# Side-chain replacements in a minibinder against a DjlA domain protein

The target is a co-chaperone DjlA N-terminal domain-containing protein from unclassified Elusimicrobiota.

Target sequence: MEEKHIETPADAVMAVAVLAVQSDGQIQEAELDRLAALANINPLFEAVADKRAYVQGIVALVGGQPPETVLSKAYRMLPSHLRESAYAWAAELVETDDKVTDAERAFMEKLRRALDISEPFKKQVSSMMAILKRR

Starting binder sequence: MSLSEVLRRLGARSVIMRTRDGLIYFIEAFDLTEEDKRDLYEAFEELRRETGLPIFVVIRVRRR

All structures and binding effects described here come from computation rather than measurement.

1. R18V and V58I together make predicted binding much weaker than in the starting design, which remains the parent. Binder R18, on the first strand, only grazes target F121, and valine makes no stable contact. On the third strand, I58 meets target A88, W89 and E92 just as V58 does. Nearby contacts slip, including binder R20's backbone hydrogen bond to target E84. The larger isoleucine may nudge the sheet out of place, but either replacement could be responsible.

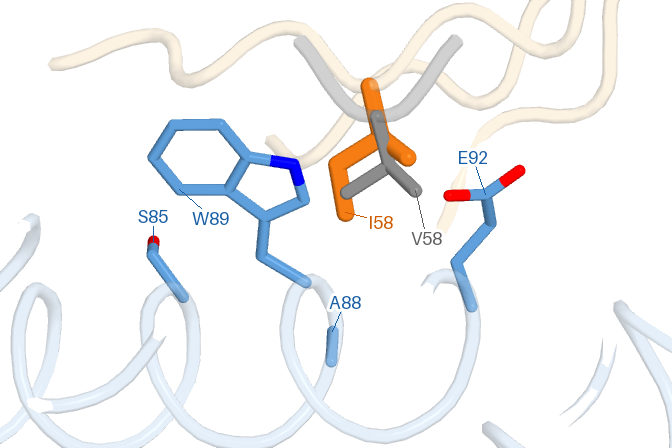
V58I beside target S85, A88, W89 and E92, with the old side chain in gray, the new one in orange and target residues in blue. The close-ups each come from a single predicted structure, whose polar contacts are dashed; some don't hold up in repeat predictions, and the text doesn't count them.

2. The variant with M17L, I27E and Y41W scores far below the parent. In the parent, M17 on the first strand lies against target F121, Q124, V125 and M128, I27 on the second strand brushes target L132, and Y41 on the second helix covers target I41 and P43 while hydrogen-bonding to E46. The variant cannot be placed reliably on the target, so there are no new contacts to explain the loss.

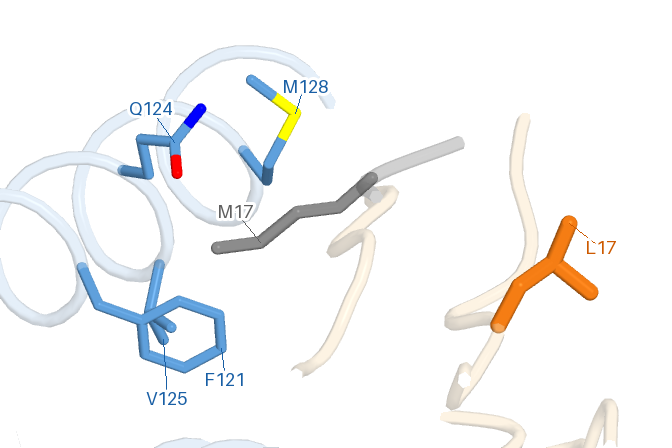
M17L with target F121, Q124, V125 and M128, the variant overlaid on the parent's pose.

3. Combining D21S, F26I and R60N is expected to reduce affinity sharply. The parent's loop residue D21 rests on target H81, its second-strand F26 sits among target A88, V125, M128 and M129, and its third-strand R60 forms a salt bridge with target E92. Again no dependable binding mode emerges. Giving up an aromatic ring and a charge pair at once plausibly removes too much support.

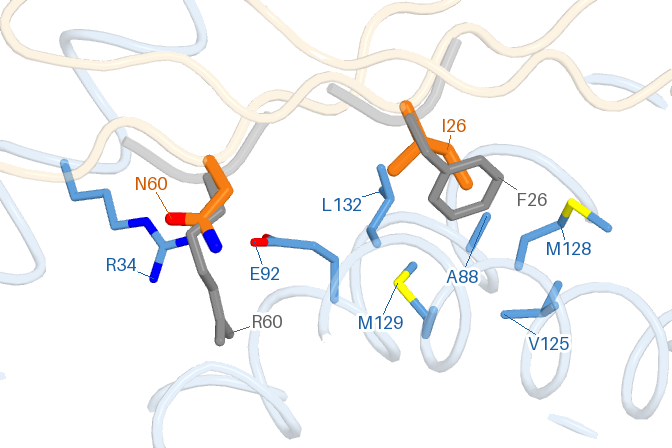
F26I and R60N with target R34, A88, E92, V125, M128, M129 and L132.

4. With L32F and R60H, predicted binding is much weaker. In a binder loop, F32 presses on target I41, which leucine hardly reaches. Binder H60 still touches and hydrogen-bonds to target E92 and also meets M129, but it lacks arginine's salt bridge and its hydrogen bond to the backbone of target E95. A shorter, mostly neutral side chain probably suits this acidic patch poorly, although L32F may contribute.

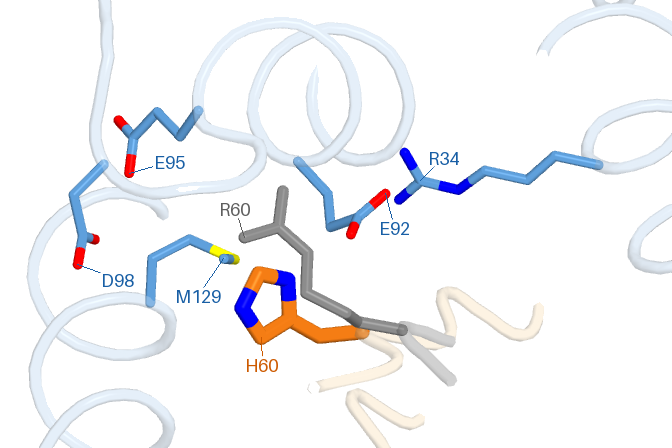
R60H near target R34, E92, E95, D98 and M129.

5. R20Y, F26Y and F56D give a variant that scores far below the parent. The binder docks differently: loop residue 20 loses its salt bridge and backbone hydrogen bond to target E84, and Y26 ends up on target P43. The parent's F56, on the third strand, nestles among target V13, N42, L44, S85 and W89, whereas D56 finds no lasting partner. Burying a carboxylate in that largely nonpolar pocket would be costly, which may drive the rearrangement.

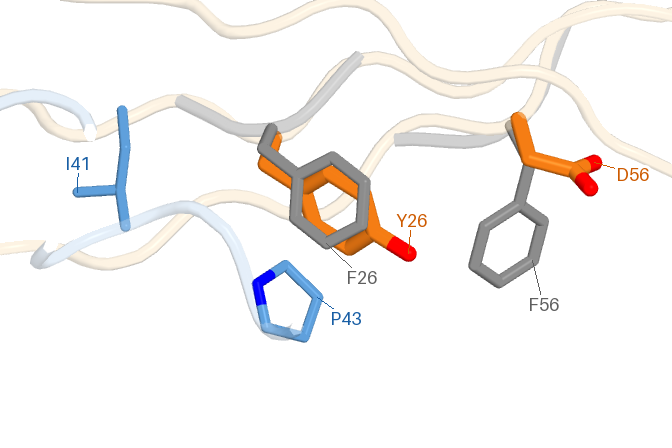
F26Y and F56D with target I41 and P43, the old binder overlaid on the new pose.

6. R60E alone is expected to reduce affinity greatly. The binder's glutamate still lies against target E92, but like charges now face each other where there was a salt bridge, and the hydrogen bonds to the backbone of target E92 and E95 are gone. Arginine's proximity to target R34 therefore seems a small price for its fit to the acidic patch.

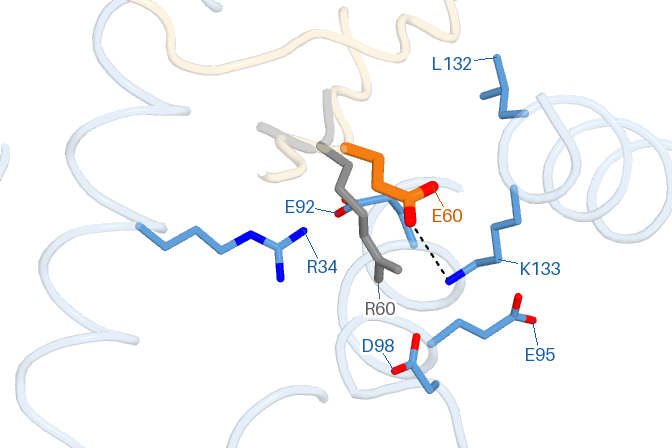
R60E among target R34, E92, E95, D98, L132 and K133.

7. E45K makes predicted binding stronger, and this variant becomes the parent. On the binder's second helix, both side chains rest on target P43, but lysine removes a negative charge from beside target E46. Relief of that repulsion is the likely benefit. Elsewhere, binder R62 gains a salt bridge with target D98, while binder Y41 loses its hydrogen bond to target E46.

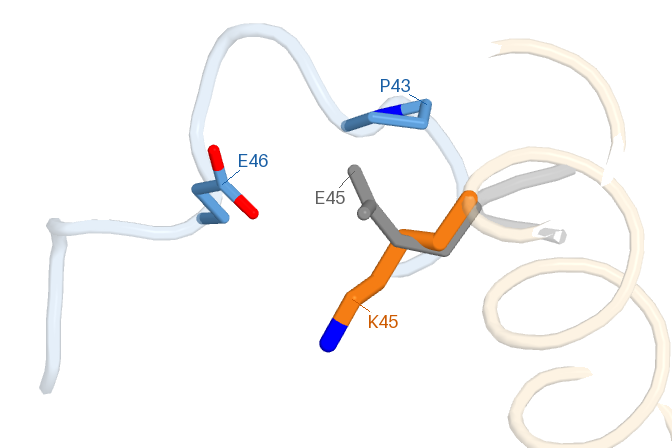
E45K beside target P43 and E46.

8. The variant carrying T19S, R20E and I59F scores far below the new parent. On the first strand, S19 keeps threonine's contacts with target H81 and E84, and on the third, F59 reaches target L38 as well as I41. Binder E20 retains the backbone hydrogen bond to target E84 but sets an acid beside it. That repulsion is a reasonable suspect, though binder R60 also loses its hydrogen bond to the backbone of target E95.

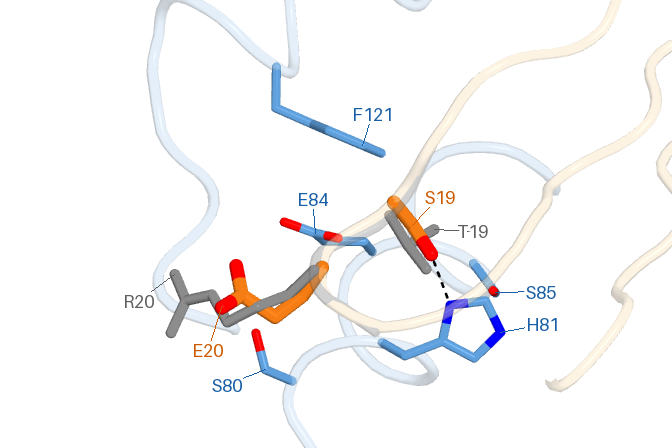
T19S and R20E with target S80, H81, E84, S85 and F121.

9. F26Y, this time by itself, weakens predicted binding. The binder's ring keeps target M128 and M129 but leaves A88 and V125 for L132, and binder V58 also parts from target A88. The added hydroxyl probably fits badly in this nonpolar recess and displaces the ring.

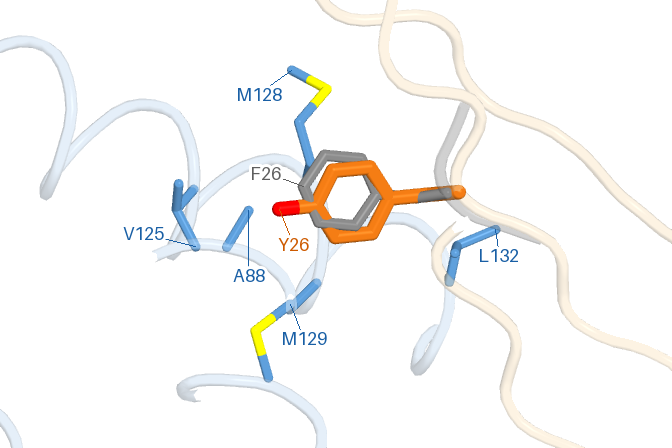
F26Y against target A88, V125, M128, M129 and L132.

10. Pairing K37W with F56Y is expected to reduce affinity. On the second helix, W37 extends lysine's contact with target I41 to A37 and L38. Binder Y56 leaves target V13, N42, L44 and W89 to lie against H81, L82 and S85, hydrogen-bonding to the histidine, and binder T19 loses target H81 and E84. The new contacts may not repay the vacated pocket, though the replacements cannot be judged separately.

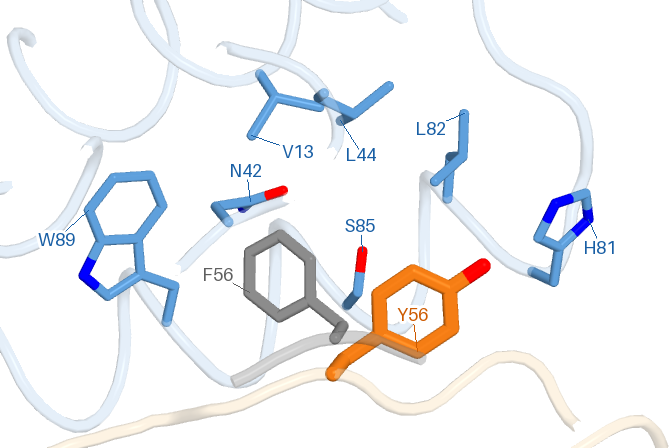
F56Y with target V13, N42, L44, H81, L82, S85 and W89.

11. F44V leaves predicted binding about the same, and the parent is kept. From the second helix, F44 spans target I41 and P43, while valine reaches only P43. The full aromatic ring appears dispensable on this part of the surface.

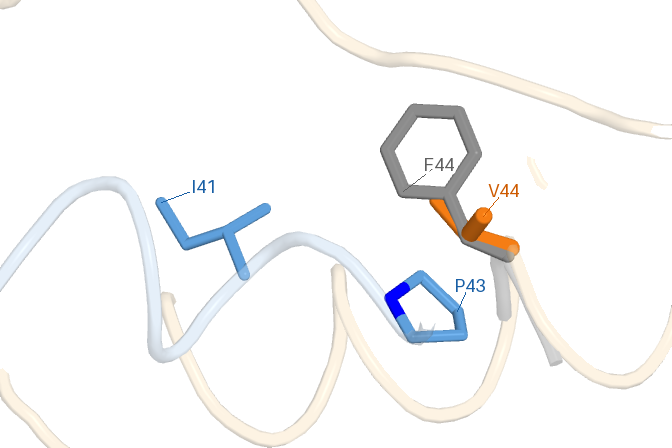
F44V beside target I41 and P43.

12. E28K with Y41N scores above the parent, and both replacements are carried forward. On the second strand, residue 28 trades a salt bridge with target R135 for packing against L132. Binder N41 gives up tyrosine's contacts with target N42, P43 and E46, but stays on target I41 and hydrogen-bonds to the backbone of N40 and I41. A small amide may suit those backbone groups, although the gain could come from either change.

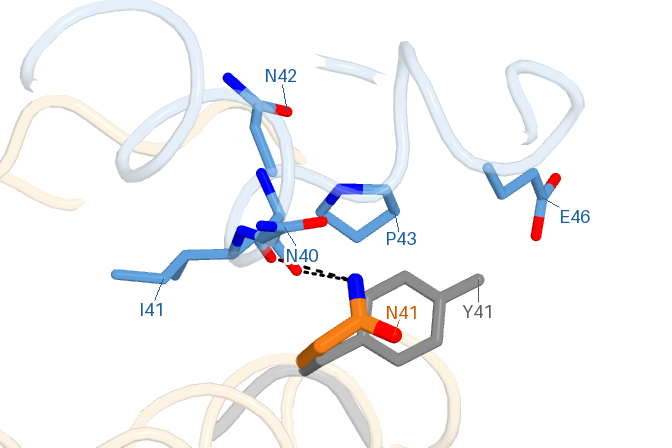
Y41N with target N40, I41, N42, P43 and E46.

13. Predicted binding is weaker with K37L. Leucine touches target I41 as lysine does, while binder V57 gains target I41 and binder I59 loses target L38. These small shifts do not clearly explain the result, but a more hydrophobic residue at binder position 37 is evidently no automatic advantage.

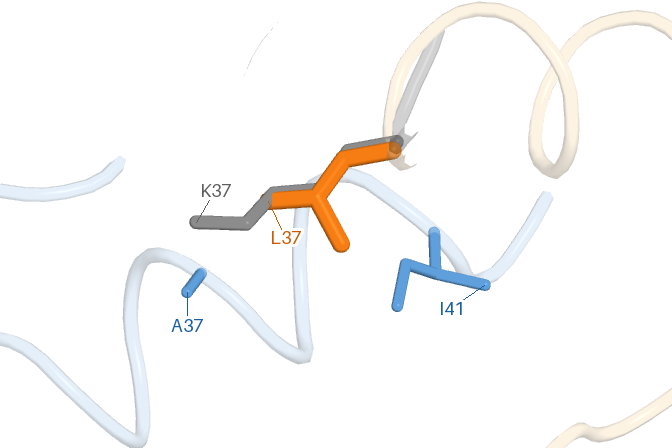
K37L near target A37 and I41.

14. F44M and R62L together score about level with the parent and are not kept. Binder M44, like valine earlier, holds target P43 and lets go of I41. On the third strand, L62 loses arginine's salt bridge with target D98 and finds nothing in its place. Unless the two effects cancel, that bridge contributes little.

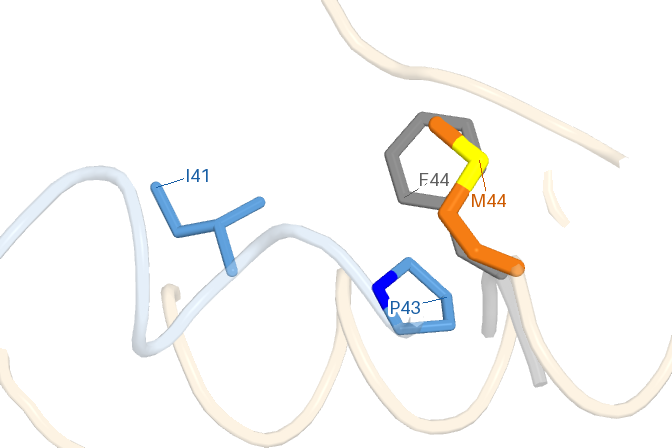
F44M beside target I41 and P43.

15. T19V, L40T and N41H are jointly expected to reduce affinity. Binder V19 moves from target H81 and E84 to F121. On the second helix, T40 still touches target I41, and H41 keeps asparagine's backbone hydrogen bonds while adding target P43 and E46. Binder K45 even gains a salt bridge with target E46. Poorer nonpolar cover of target I41 might outweigh this, since threonine is smaller and more polar than leucine and binder F44 also withdraws, but the cause is not isolated.

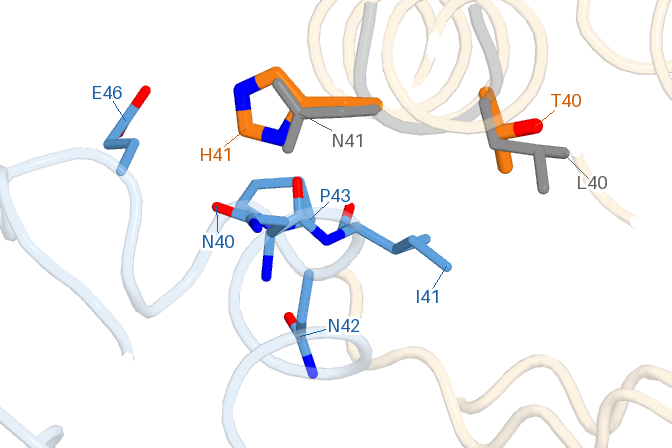
N41H and L40T with target N40, I41, N42, P43 and E46.

16. The K37Y and F56Y variant scores below the parent. Binder Y37 shifts from target I41 to A37 and N40, and binder Y56 again abandons the pocket by target V13 and W89 for H81, L82 and S85. The repeated movement suggests that the pocket disfavors a hydroxyl. However, both Y56 variants also replace K37, and changing that lysine can be unfavorable on its own.

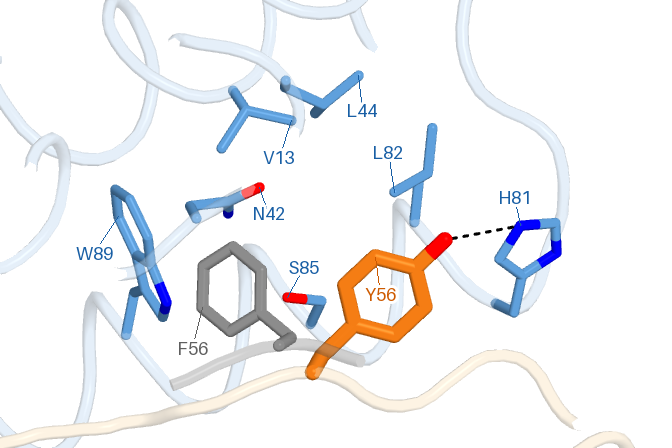
F56Y among target V13, N42, L44, H81, L82, S85 and W89.

17. I59V has no appreciable effect on predicted affinity, so the parent keeps isoleucine. Valine reaches the same target residues, L38 and I41, suggesting that the extra methyl group is not needed. Binder V58 loses contact with target A88 at no evident cost.

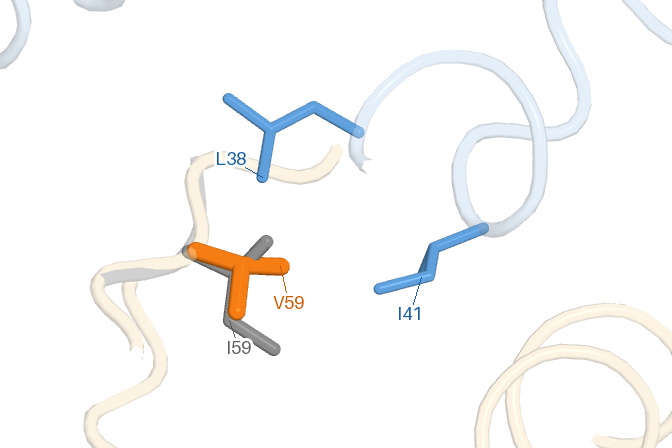
I59V against target L38 and I41.

18. With G22M, predicted binding is essentially unchanged, and the parent stands. Glycine, at the start of the binder's second strand, has no consistent partner, whereas methionine reaches target H81. Binder T19 loses target E84, and binder R13 loses a hydrogen bond to the backbone of target R134, so gains and losses may balance.

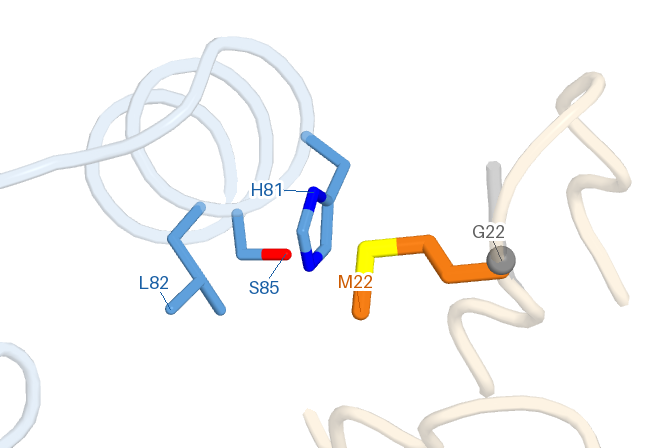
G22M near target H81, L82 and S85.

19. V15L, T19L and V57P together are expected to enhance affinity, and all are kept. On the first strand, L15 meets target M128, I131 and L132 as valine does, while L19 retains target H81 and E84 and adds F121. On the third strand, P57 loses valine's backbone hydrogen bond to target N42 but lies against both N42 and P43. Binder F56 loses target N42 and L44. Fuller nonpolar packing by the leucines may explain the gain, though no single replacement can be credited.

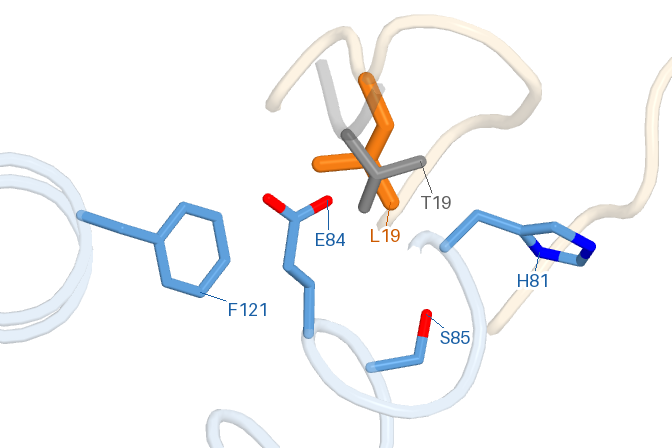
T19L with target H81, E84, S85 and F121.

The best design carries V15L, T19L, E28K, Y41N, E45K and V57P. Its predicted binding is much stronger than the starting design's, and its interface is modelled with confidence.

Final binder sequence: MSLSEVLRRLGARSLIMRLRDGLIYFIKAFDLTEEDKRDLNEAFKELRRETGLPIFPVIRVRRR

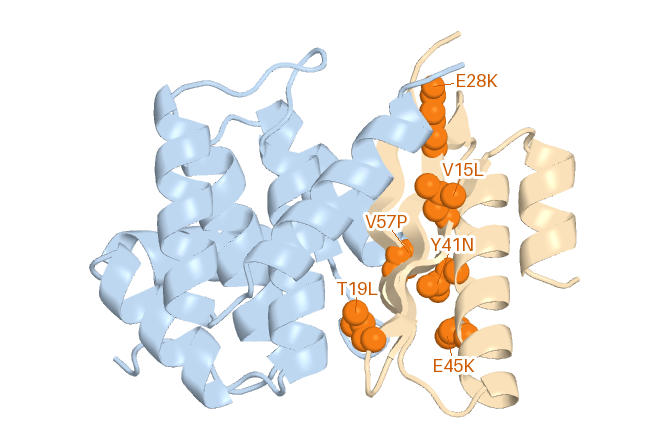
The final complex, with the target in pale blue, the binder in pale orange and side chains that differ from the start as orange spheres.

The predictions favor a binder that lays a nonpolar sheet face against the target's helices. Binder L15, M17 and F26 cover the target's stretch from F121 to L132, with L19 long enough to bridge target H81, E84 and F121. Binder F56 and V58 pack around target W89. Phenylalanine is preferred to tyrosine at binder position 26, and probably at 56.

Among charged positions, the clearest preference is for arginine at binder 60, which in the final model pairs with target E92, E95 and D98. On the second helix, lysine is favored over glutamate at 45, near target E46, and over leucine at 37. Binder L40 and the small polar N41 suit the surface at target I41, although they, like K28 and P57, are judged only in combinations. Binder positions 44 and 59 tolerate smaller nonpolar residues, and 22 and 62 appear permissive.

The models argue against acids facing target E92, E46 and possibly E84, and against polar groups in the two phenylalanine pockets. They also give no reason to add bulk for its own sake, since several variants reach new target residues with no gain in predicted affinity.